# Side-chain swaps in a minibinder against an Endozoicomonas glutathione S-transferase family protein

The target, a glutathione S-transferase family protein from Endozoicomonas (possibly a single domain of it): MSKLYGVPVSPMARKVLVSLELKGINYEIVPVTPFNKPDDFLNISPLGKIPAWQDQDVTLADSTVICEYLEDRYPDHSLYPPGAADKAKARWIEEYADTIMLPALGSIFFERVAKKMINQPADESKVQDHLEKKLPPIFNYLETLLPDADFLFGADLQLADIALITHFINLAHAGVHVDSTLYPTLAAYVERVFQHPAISHRISEDQKMFGLK

The starting minibinder, 92 residues long: EKFKFDDDDDDDQNMKIEILLDLLLDELMNYPDDDDDDDDDFVSDDDLDPFLKVMNDDLVEDFLAVLKVNADVNPSVRRVYKFVLRYRDKRR

Modelled complex:
């Protein structure tokens, strides 16, 4: 049985989870974090990172590496647009989400959601600082980047869309929504992607984890 | 999907802490360390204290082991590693 080692609310693990669902790949989520089994997990993920993937042929870490492997191994329901230029743009958008959006937006999730899970107060001044300084450059860029189409590269949800939306899912968990008066294209895009069955499924599973406890 | 949290379960609380530390590590790996100013630090001592206070000794040692893997190559991870080392030493 193919195994994904990770936590569903991790933005990086969610990239792999949605990709697996789009491709119809059977897998088991292993509820093991690197801290629970450091020796065993470091053999699977040498850098101690989630997500990590294990099947009959490979053991891999890094969400991007895993998704590229899944695309090569299971080419149906492609995660990438055809053609070198559009693939380059798709990879750039994933890189932007992974390296620019994650650090800028992750602190909001940590303060409001993560600290709440361990009964610790949020630092709302830190949250407000990120809302005022970190989000606007990102939202302005995404507002200009988004095409007149359902998704980034046409009618189908692909990895570049997933890489963006995984952060908006965590912002929504933290009670942060895109202001449609300032960012009408981005707000409509986020709402549209949230309605995709694979994405709405992940949101529902997250809510069960948070809302039931 | 088997990730559900129950406040009355000690194993569930440990799972919550481990998940949060892993998410923190992912953010540290991606956050540039441009500034020594505490007001601008992505991960300050104040950010770490809530998590460290709820950790038992075994979790602190596991966290140190994971931090050590990246401490030589990532200044943000190295800063956190040194802070957690000092925290562990004070706990003795």
């Amino acid at each position: 049985m193919s195994k994904l080692y990770g936590v569903p609310v991790s933005p990086m693990a969610r990239k792999v989870l949605v990709s697996l669902e789009l491709k119809g790949i059977n897998y088991e989520i292993v509820p093991v974090t690197p801290f629970n089994k450091p020796d065993d997990f470091l053999n699977i993920s040498p850098l101690g990172k989630i997500p990590a993937w294990q099947d009959q042929d490979v053991t891999l870490a890094d969400s991007t590496v895993i998704c590229e492997y899944l695309e090569d191994r299971y080419p149906d329901h492609s995660l990438y647009p055809p053609g070198a230029a559009d693939k380059a743009k798709a990879r750039w958008i994933e890189e932007y989400a992974d390296t620019i959006m994650l650090p800028a937006l992750g602190s909001i999730f940590f303060e409001r959601v993560a600290k709440k899970m361990i009964n610790q107060p949020a630092d709302e001044s830190k949250v407000q600082d990120h809302l005022e300084k970190k989000l606007p450059p990102i939202f302005n860029y995404l507002e200009t980047l988004l095409p007149d189409a359902d998704f980034l590269f046409g009618a189908d949800l692909q990895l570049a869309d997933i890489a963006l939306i995984t952060h908006f899912i965590n912002l929504a968990h933290a009670g942060v929504h895109v202001d449609s008066t300032l960012y009408p294209t981005l707000a409509a895009y986020v709402e549209r992607v949230f309605q995709h069955p694979a994405i709405s499924h992940r949101i529902s599973e997250d809510q069960k984890m948070f809302g039931l406890k | 999907e088997k990730f559900k949290f129950d406040d009355d379960d000690d194993d569930d609380q440990n799972m919550k802490i481990e998940i949060l530390l892993d998410l923190l590590l992912d953010e540290l790996m991606n956050y540039p360390d441009d500034d020594d100013d505490d007001d601008d630090d992505f991960v300050s001592d104040d950010d770490l204290d809530p998590f460290l206070k709820v950790m038992n000794d075994d979790l602190v040692e596991d966290f140190l082991a994971v931090l050590k893997v990246n401490a030589d190559v990532n200044p943000s991870v190295r800063r956190v590693y040194k802070f957690v080392l000092r925290y562990r030493d004070k706990r003795r």

The site was broad and largely nonpolar. Binder helix 1 ran across it, touching target P34 and F35 on one side, target F110, A114 and M117 on the other, and target L102 near its end. Helix 2 lay by target E111, I118, Q120 and K126, while helix 3 covered target F35, L42 and L47. The binder's N-terminal loop reached target P8, I29 and M209.

All structures and outcomes described here were computed, and none was measured. Each mutant was compared with the parent, meaning the best design up to that point, and every swap was made in the binder.

## 1. F5->L

The swap F5->L, in the N-terminal loop, was predicted to be neutral and was not kept. Phenylalanine had touched target M117 and M209, whereas the smaller leucine reached only M209. Elsewhere, binder P32 met target P103. The aromatic ring appeared dispensable.

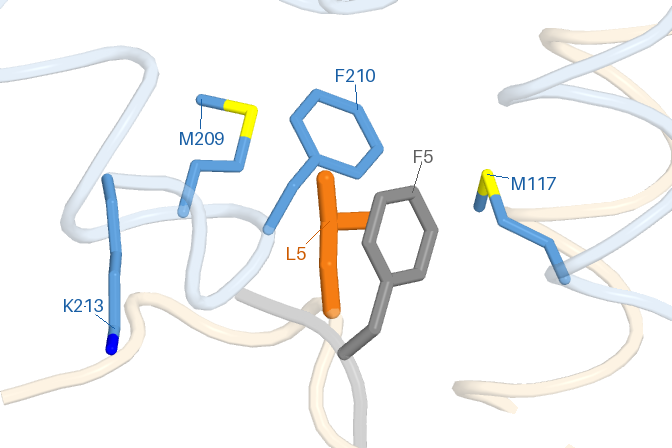
F5->L beside target M117 and M209, with the old side chain in gray, the new one in orange and target residues in blue. Here and below, any dashes link polar atoms that lie close in one sampled model; some don't hold up in repeat predictions, and the text doesn't count them.

## 2. D47->S

Computed binding went down with D47->S in helix 2, so the parent stayed. Aspartate had formed a salt bridge with target K126, despite lying near the like charge of target E111. The serine could not be placed reliably, leaving the lost salt bridge as only a tentative explanation.

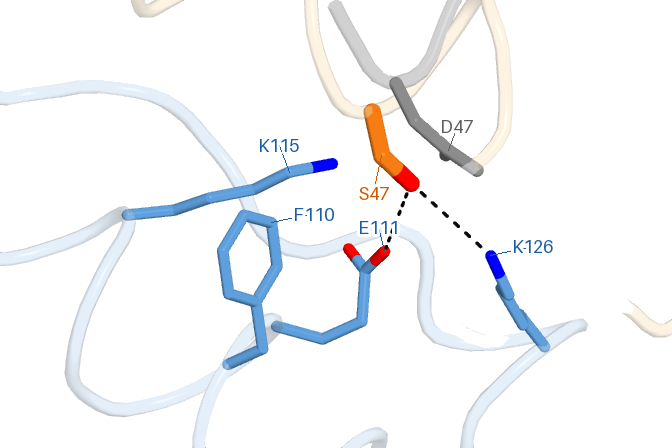
D47->S with target F110, E111, K115 and K126.

## 3. D47->Q

At the same position, D47->Q left predicted affinity about level and was not adopted. Glutamine gave up both the salt bridge and the like-charge pairing, and instead hydrogen-bonded to target S107. The negative charge therefore seemed unnecessary, perhaps provided that the side chain could reach another partner.

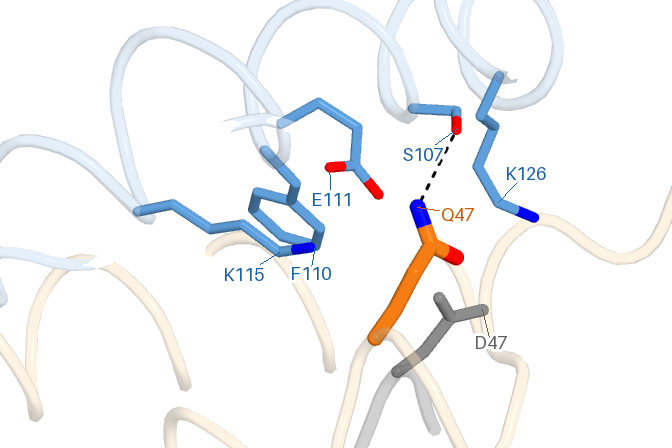
D47->Q with target S107, E111 and K126.

## 4. N30->Y

The modelled interaction got stronger with N30->Y, at the end of helix 1, and this mutant became the parent. Both side chains rested against target L102, but an aromatic ring offers a leucine more nonpolar surface than a small amide does, which may explain the gain. Target F110 also exchanged its contact with binder E27 for one with the more hydrophobic binder F51.

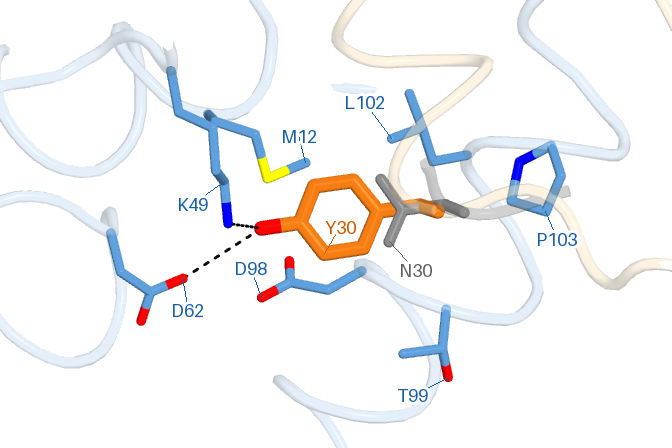
N30->Y among target D98, T99, L102 and P103.

## 5. D47->Y

On the new parent, D47->Y made little difference to computed binding and was set aside. Here aspartate had formed salt bridges with target K115 and K126 and touched target F110. Tyrosine retained the F110 contact and shed the charge interactions, including the unfavorable one with target E111. Together with the glutamine and serine mutants, this suggested that a larger side chain could compensate for the missing charge.

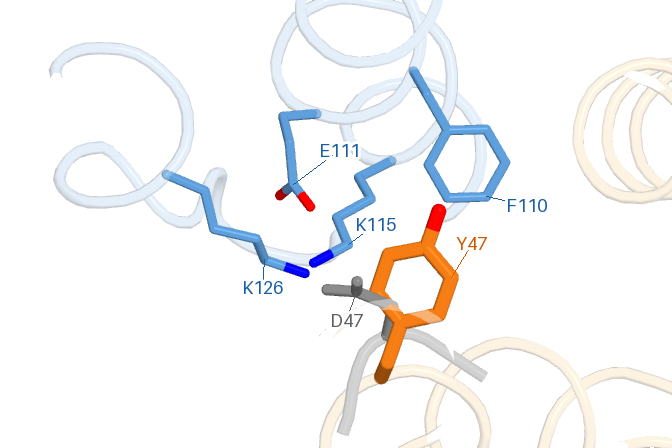
D47->Y near target F110, E111, K115 and K126.

## 6. L20->I

Predicted affinity held steady after L20->I in helix 1, and the parent was retained. Leucine had contacted target A114 and M117, while isoleucine lay against target F110, A114 and I118. Moving the branch closer to the backbone apparently traded one set of hydrophobic contacts for another of similar worth.

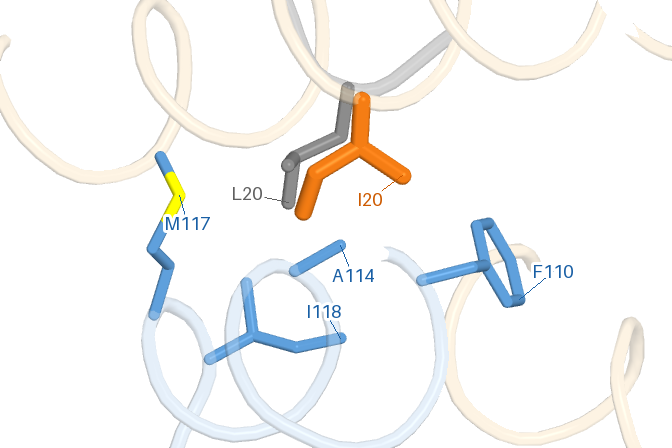
L20->I facing target F110, A114, M117 and I118.

## 7. L21->V

The neighboring swap, L21->V, was predicted to be deleterious and was dropped. Both residues touched target F35, so no lost partner accounted for the result. The shorter valine may have covered the ring less fully, or its lower helix propensity may have mattered at this position.

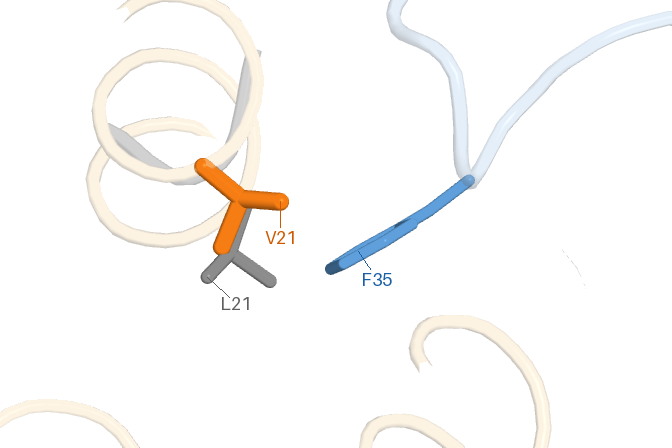
L21->V next to target F35.

## 8. D22->A

With D22->A in helix 1, the modelled interaction was essentially unchanged, and the swap was not carried forward. Alanine touched target P34 and I50 just as aspartate had. Neither of those nonpolar side chains can pair with a carboxylate, which probably explains why the charge was not missed.

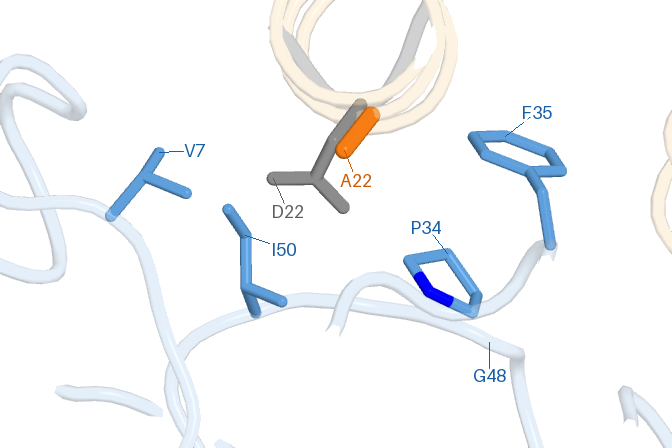
D22->A with target P34, F35 and I50.

## 9. K2->R

The conservative loop swap K2->R was predicted to be neutral, leaving the parent in place. Lysine had only grazed target I29, and arginine settled more fully against it. The added contact, between a charged side chain and a nonpolar one, seemed to be worth little.

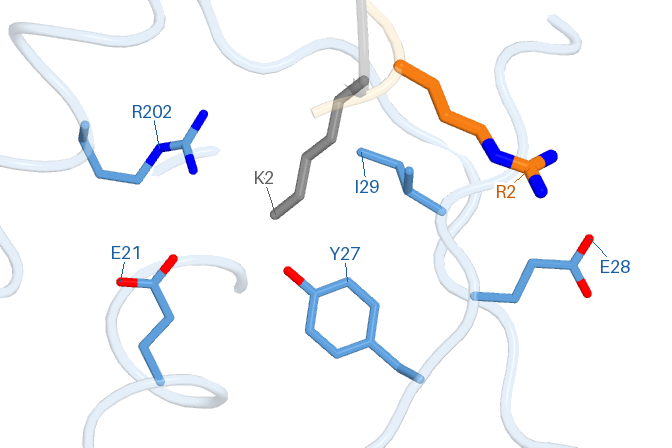
K2->R near target Y27, E28 and I29.

## 10. D41->R

Reversing a charge with D41->R, in the loop before helix 2, left computed binding much the same, and the mutant was not kept. Aspartate had formed a salt bridge with target K134, whereas arginine merely brushed target K126. A new hydrogen bond from the backbone of binder F42 to target K126 may have offset the loss.

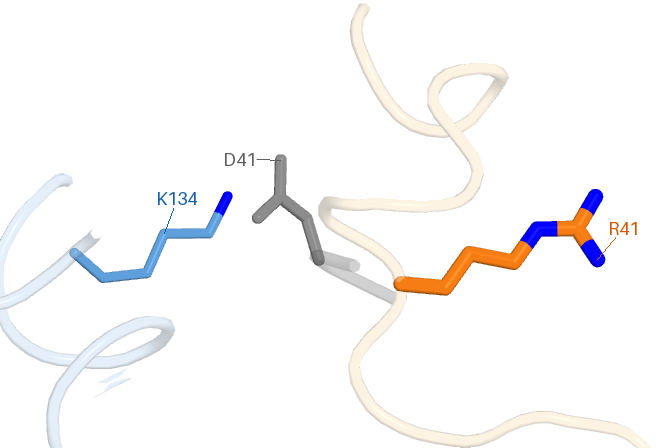
D41->R shown with target K134.

## 11. L20->V

Predicted affinity increased greatly with L20->V in helix 1, and this mutant became the parent. In place of leucine's contacts with target A114 and M117, valine nestled among target F110, A114 and I118. Around it, binder I19 picked up target M117, binder L23 moved from target S10 to F110, and binder F51 replaced P50 against target Q120.

Isoleucine had reached the same partners as valine with no predicted benefit, so neither those contacts nor branching alone explained the gain. Valine's smaller size may have let the helix and its other side chains sit more snugly.

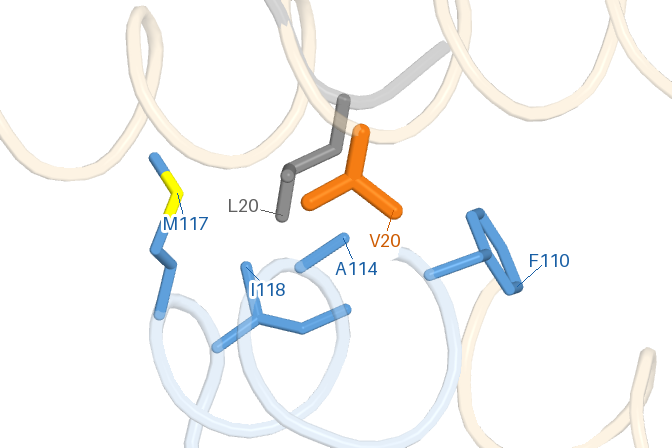
L20->V facing target F110, A114, M117 and I118.

## 12. V66->F

The modelled interaction became much weaker with V66->F in helix 3, and the swap was discarded. Valine had fitted against target P34 and F35, while phenylalanine touched target P34 and G48. Farther away, binder L23 lost target F110 and binder F51 lost target Q120, contacts that had arrived with the previous swap. The bulky ring plausibly shifted the binder across the site.

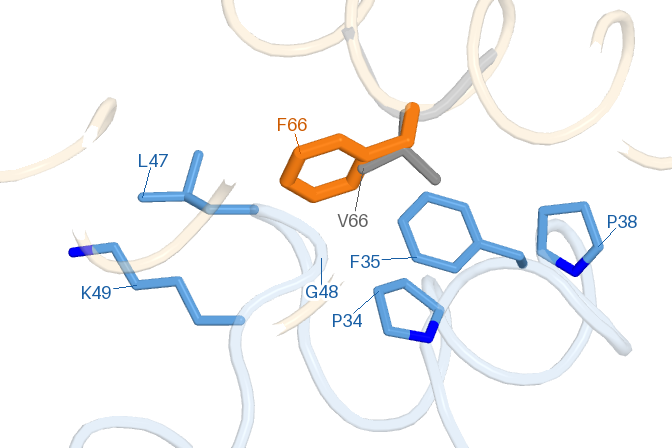
V66->F among target P34, F35, L47 and G48.

## 13. F5->L

Repeated on the current parent, F5->L produced no appreciable change in predicted affinity and was not retained. Here both phenylalanine and leucine contacted only target M209. A flexible methionine can presumably adapt to either nonpolar shape.

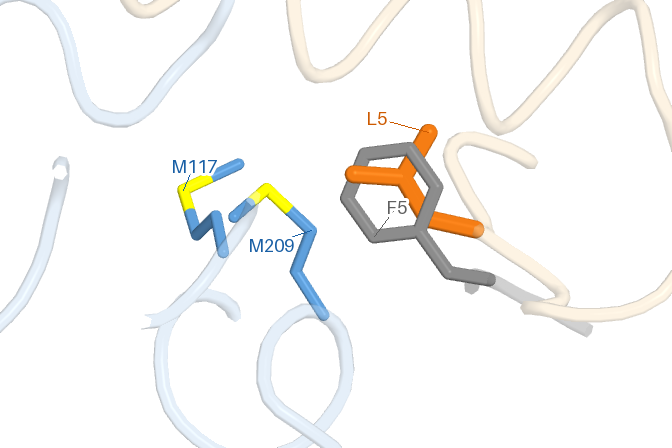
F5->L with target M117 and M209.

## 14. E18->K

Computed binding fell with the charge reversal E18->K in helix 1, so glutamate stayed. It had hydrogen-bonded to target T33 and lain against both T33 and F35. Lysine, which cannot accept a hydrogen bond when charged, made only glancing contact with target F35 and N36. Losing the hold on T33 was a likely cause, although other contacts along the helix also changed.

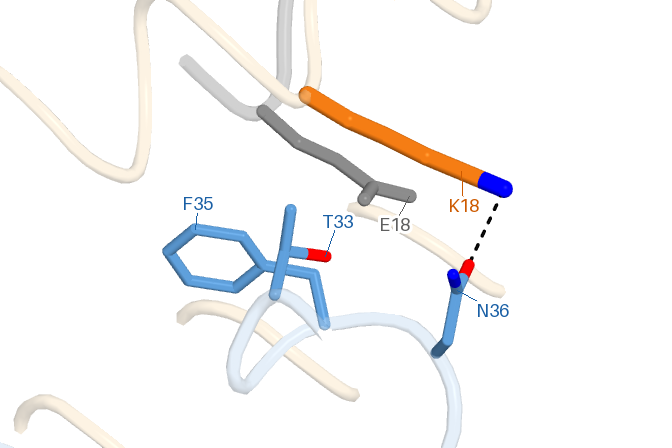
E18->K beside target T33, F35 and N36.

## 15. V54->S

In helix 2, V54->S was predicted to be neutral, and the parent remained. Valine had scarcely reached target Q120, and serine made no consistent contact with the target. The position seemed too peripheral for the change in polarity to count.

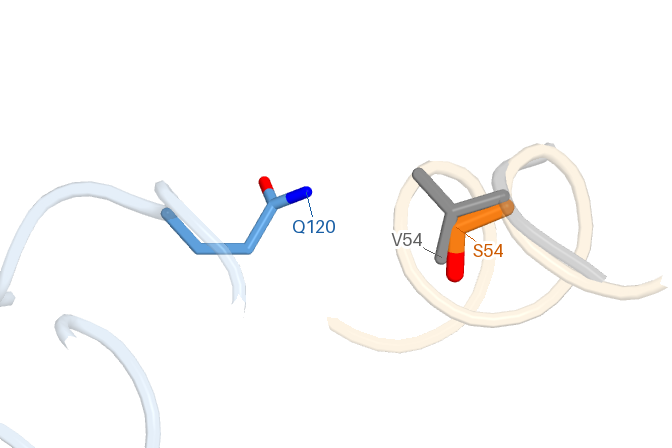
V54->S shown with target Q120.

## 16. P50->G

The helix 2 swap P50->G was predicted to be beneficial and was carried into the parent. Proline had only skimmed target Q120, whereas glycine hydrogen-bonded to it through the backbone. Removing the ring frees a backbone NH and makes room, and either effect could have allowed that bond. Binder M15, L23 and M29 also gained contacts, while the salt bridge from binder D47 to target K126 and the hydrogen bond from binder E27 to target S107 were lost.

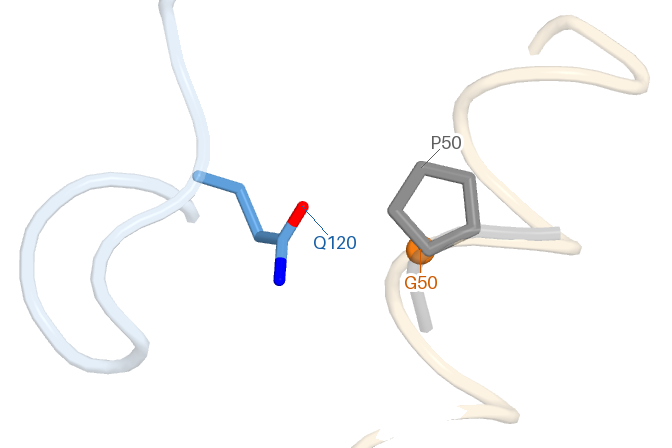
P50->G next to target Q120.

## 17. L24->V

Predicted affinity decreased with L24->V in helix 1, and the mutant was dropped. Valine still touched target F110, as leucine had, but binder F5, M15 and L23 lost contacts with target M117, P31 and S10, respectively. The helix may have had to shift for the shorter side chain to reach the ring.

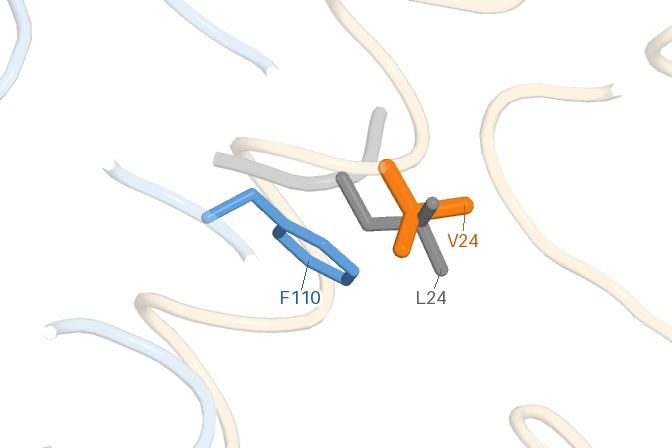
L24->V beside target F110.

## 18. F5->L

On the parent carrying G50, F5->L again left computed binding about where it was and was not adopted. Leucine kept target M209 and lost target M117, while binder L25 gained a contact with target F35. Agreement across three parents suggested that the two side chains were interchangeable here.

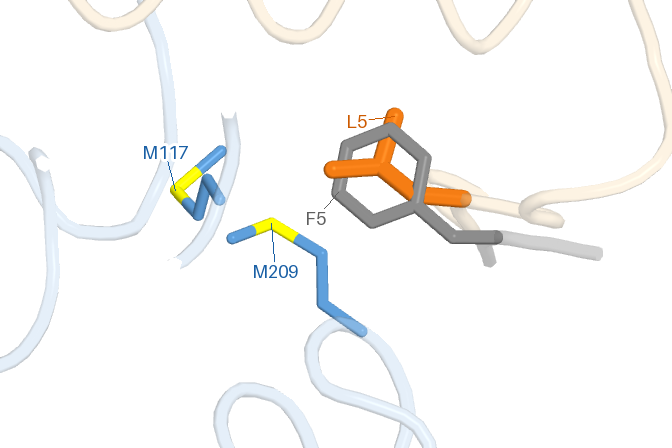
F5->L near target M117 and M209.

## The resulting design and what the target favored

The best design carried N30->Y/L20->V/P50->G. Its modelled interaction was far stronger than that of the starting design, and its interface was predicted with confidence.

Its sequence: EKFKFDDDDDDDQNMKIEIVLDLLLDELMYYPDDDDDDDDDFVSDDDLDGFLKVMNDDLVEDFLAVLKVNADVNPSVRRVYKFVLRYRDKRR

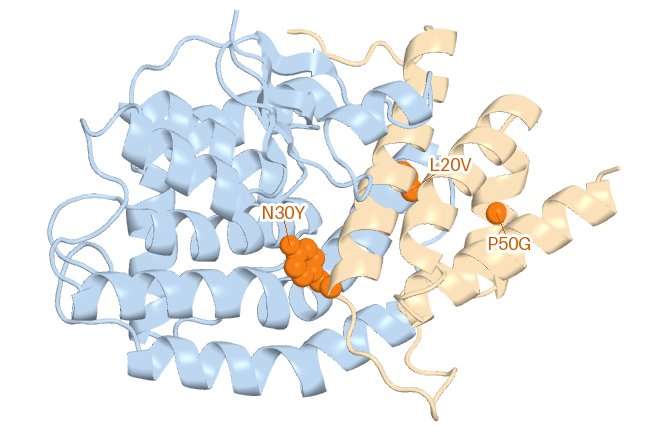
The whole complex, with the target in pale blue, the binder in pale orange and the swaps N30->Y/L20->V/P50->G as orange spheres.

The predictions favored a largely hydrophobic helix 1 with each side chain sized to its place. That meant a compact valine at binder position 20 against target F110, A114 and I118, the longer leucine at 21 and 24 against target F35 and F110, and tyrosine at 30 beside target L102. In helix 3, the small V66 suited target P34 and F35.

Among polar contacts, the predictions favored binder E18 for its hydrogen bond to target T33, and binder G50 for its backbone bond to target Q120. Binder position 47 accepted aspartate, glutamine or tyrosine, and positions 2, 5, 22, 41 and 54 tolerated the one replacement tried at each. The swaps that the predictions argued against were valine at 21 or 24, lysine at 18, serine at 47 and, above all, a bulky phenylalanine at 66.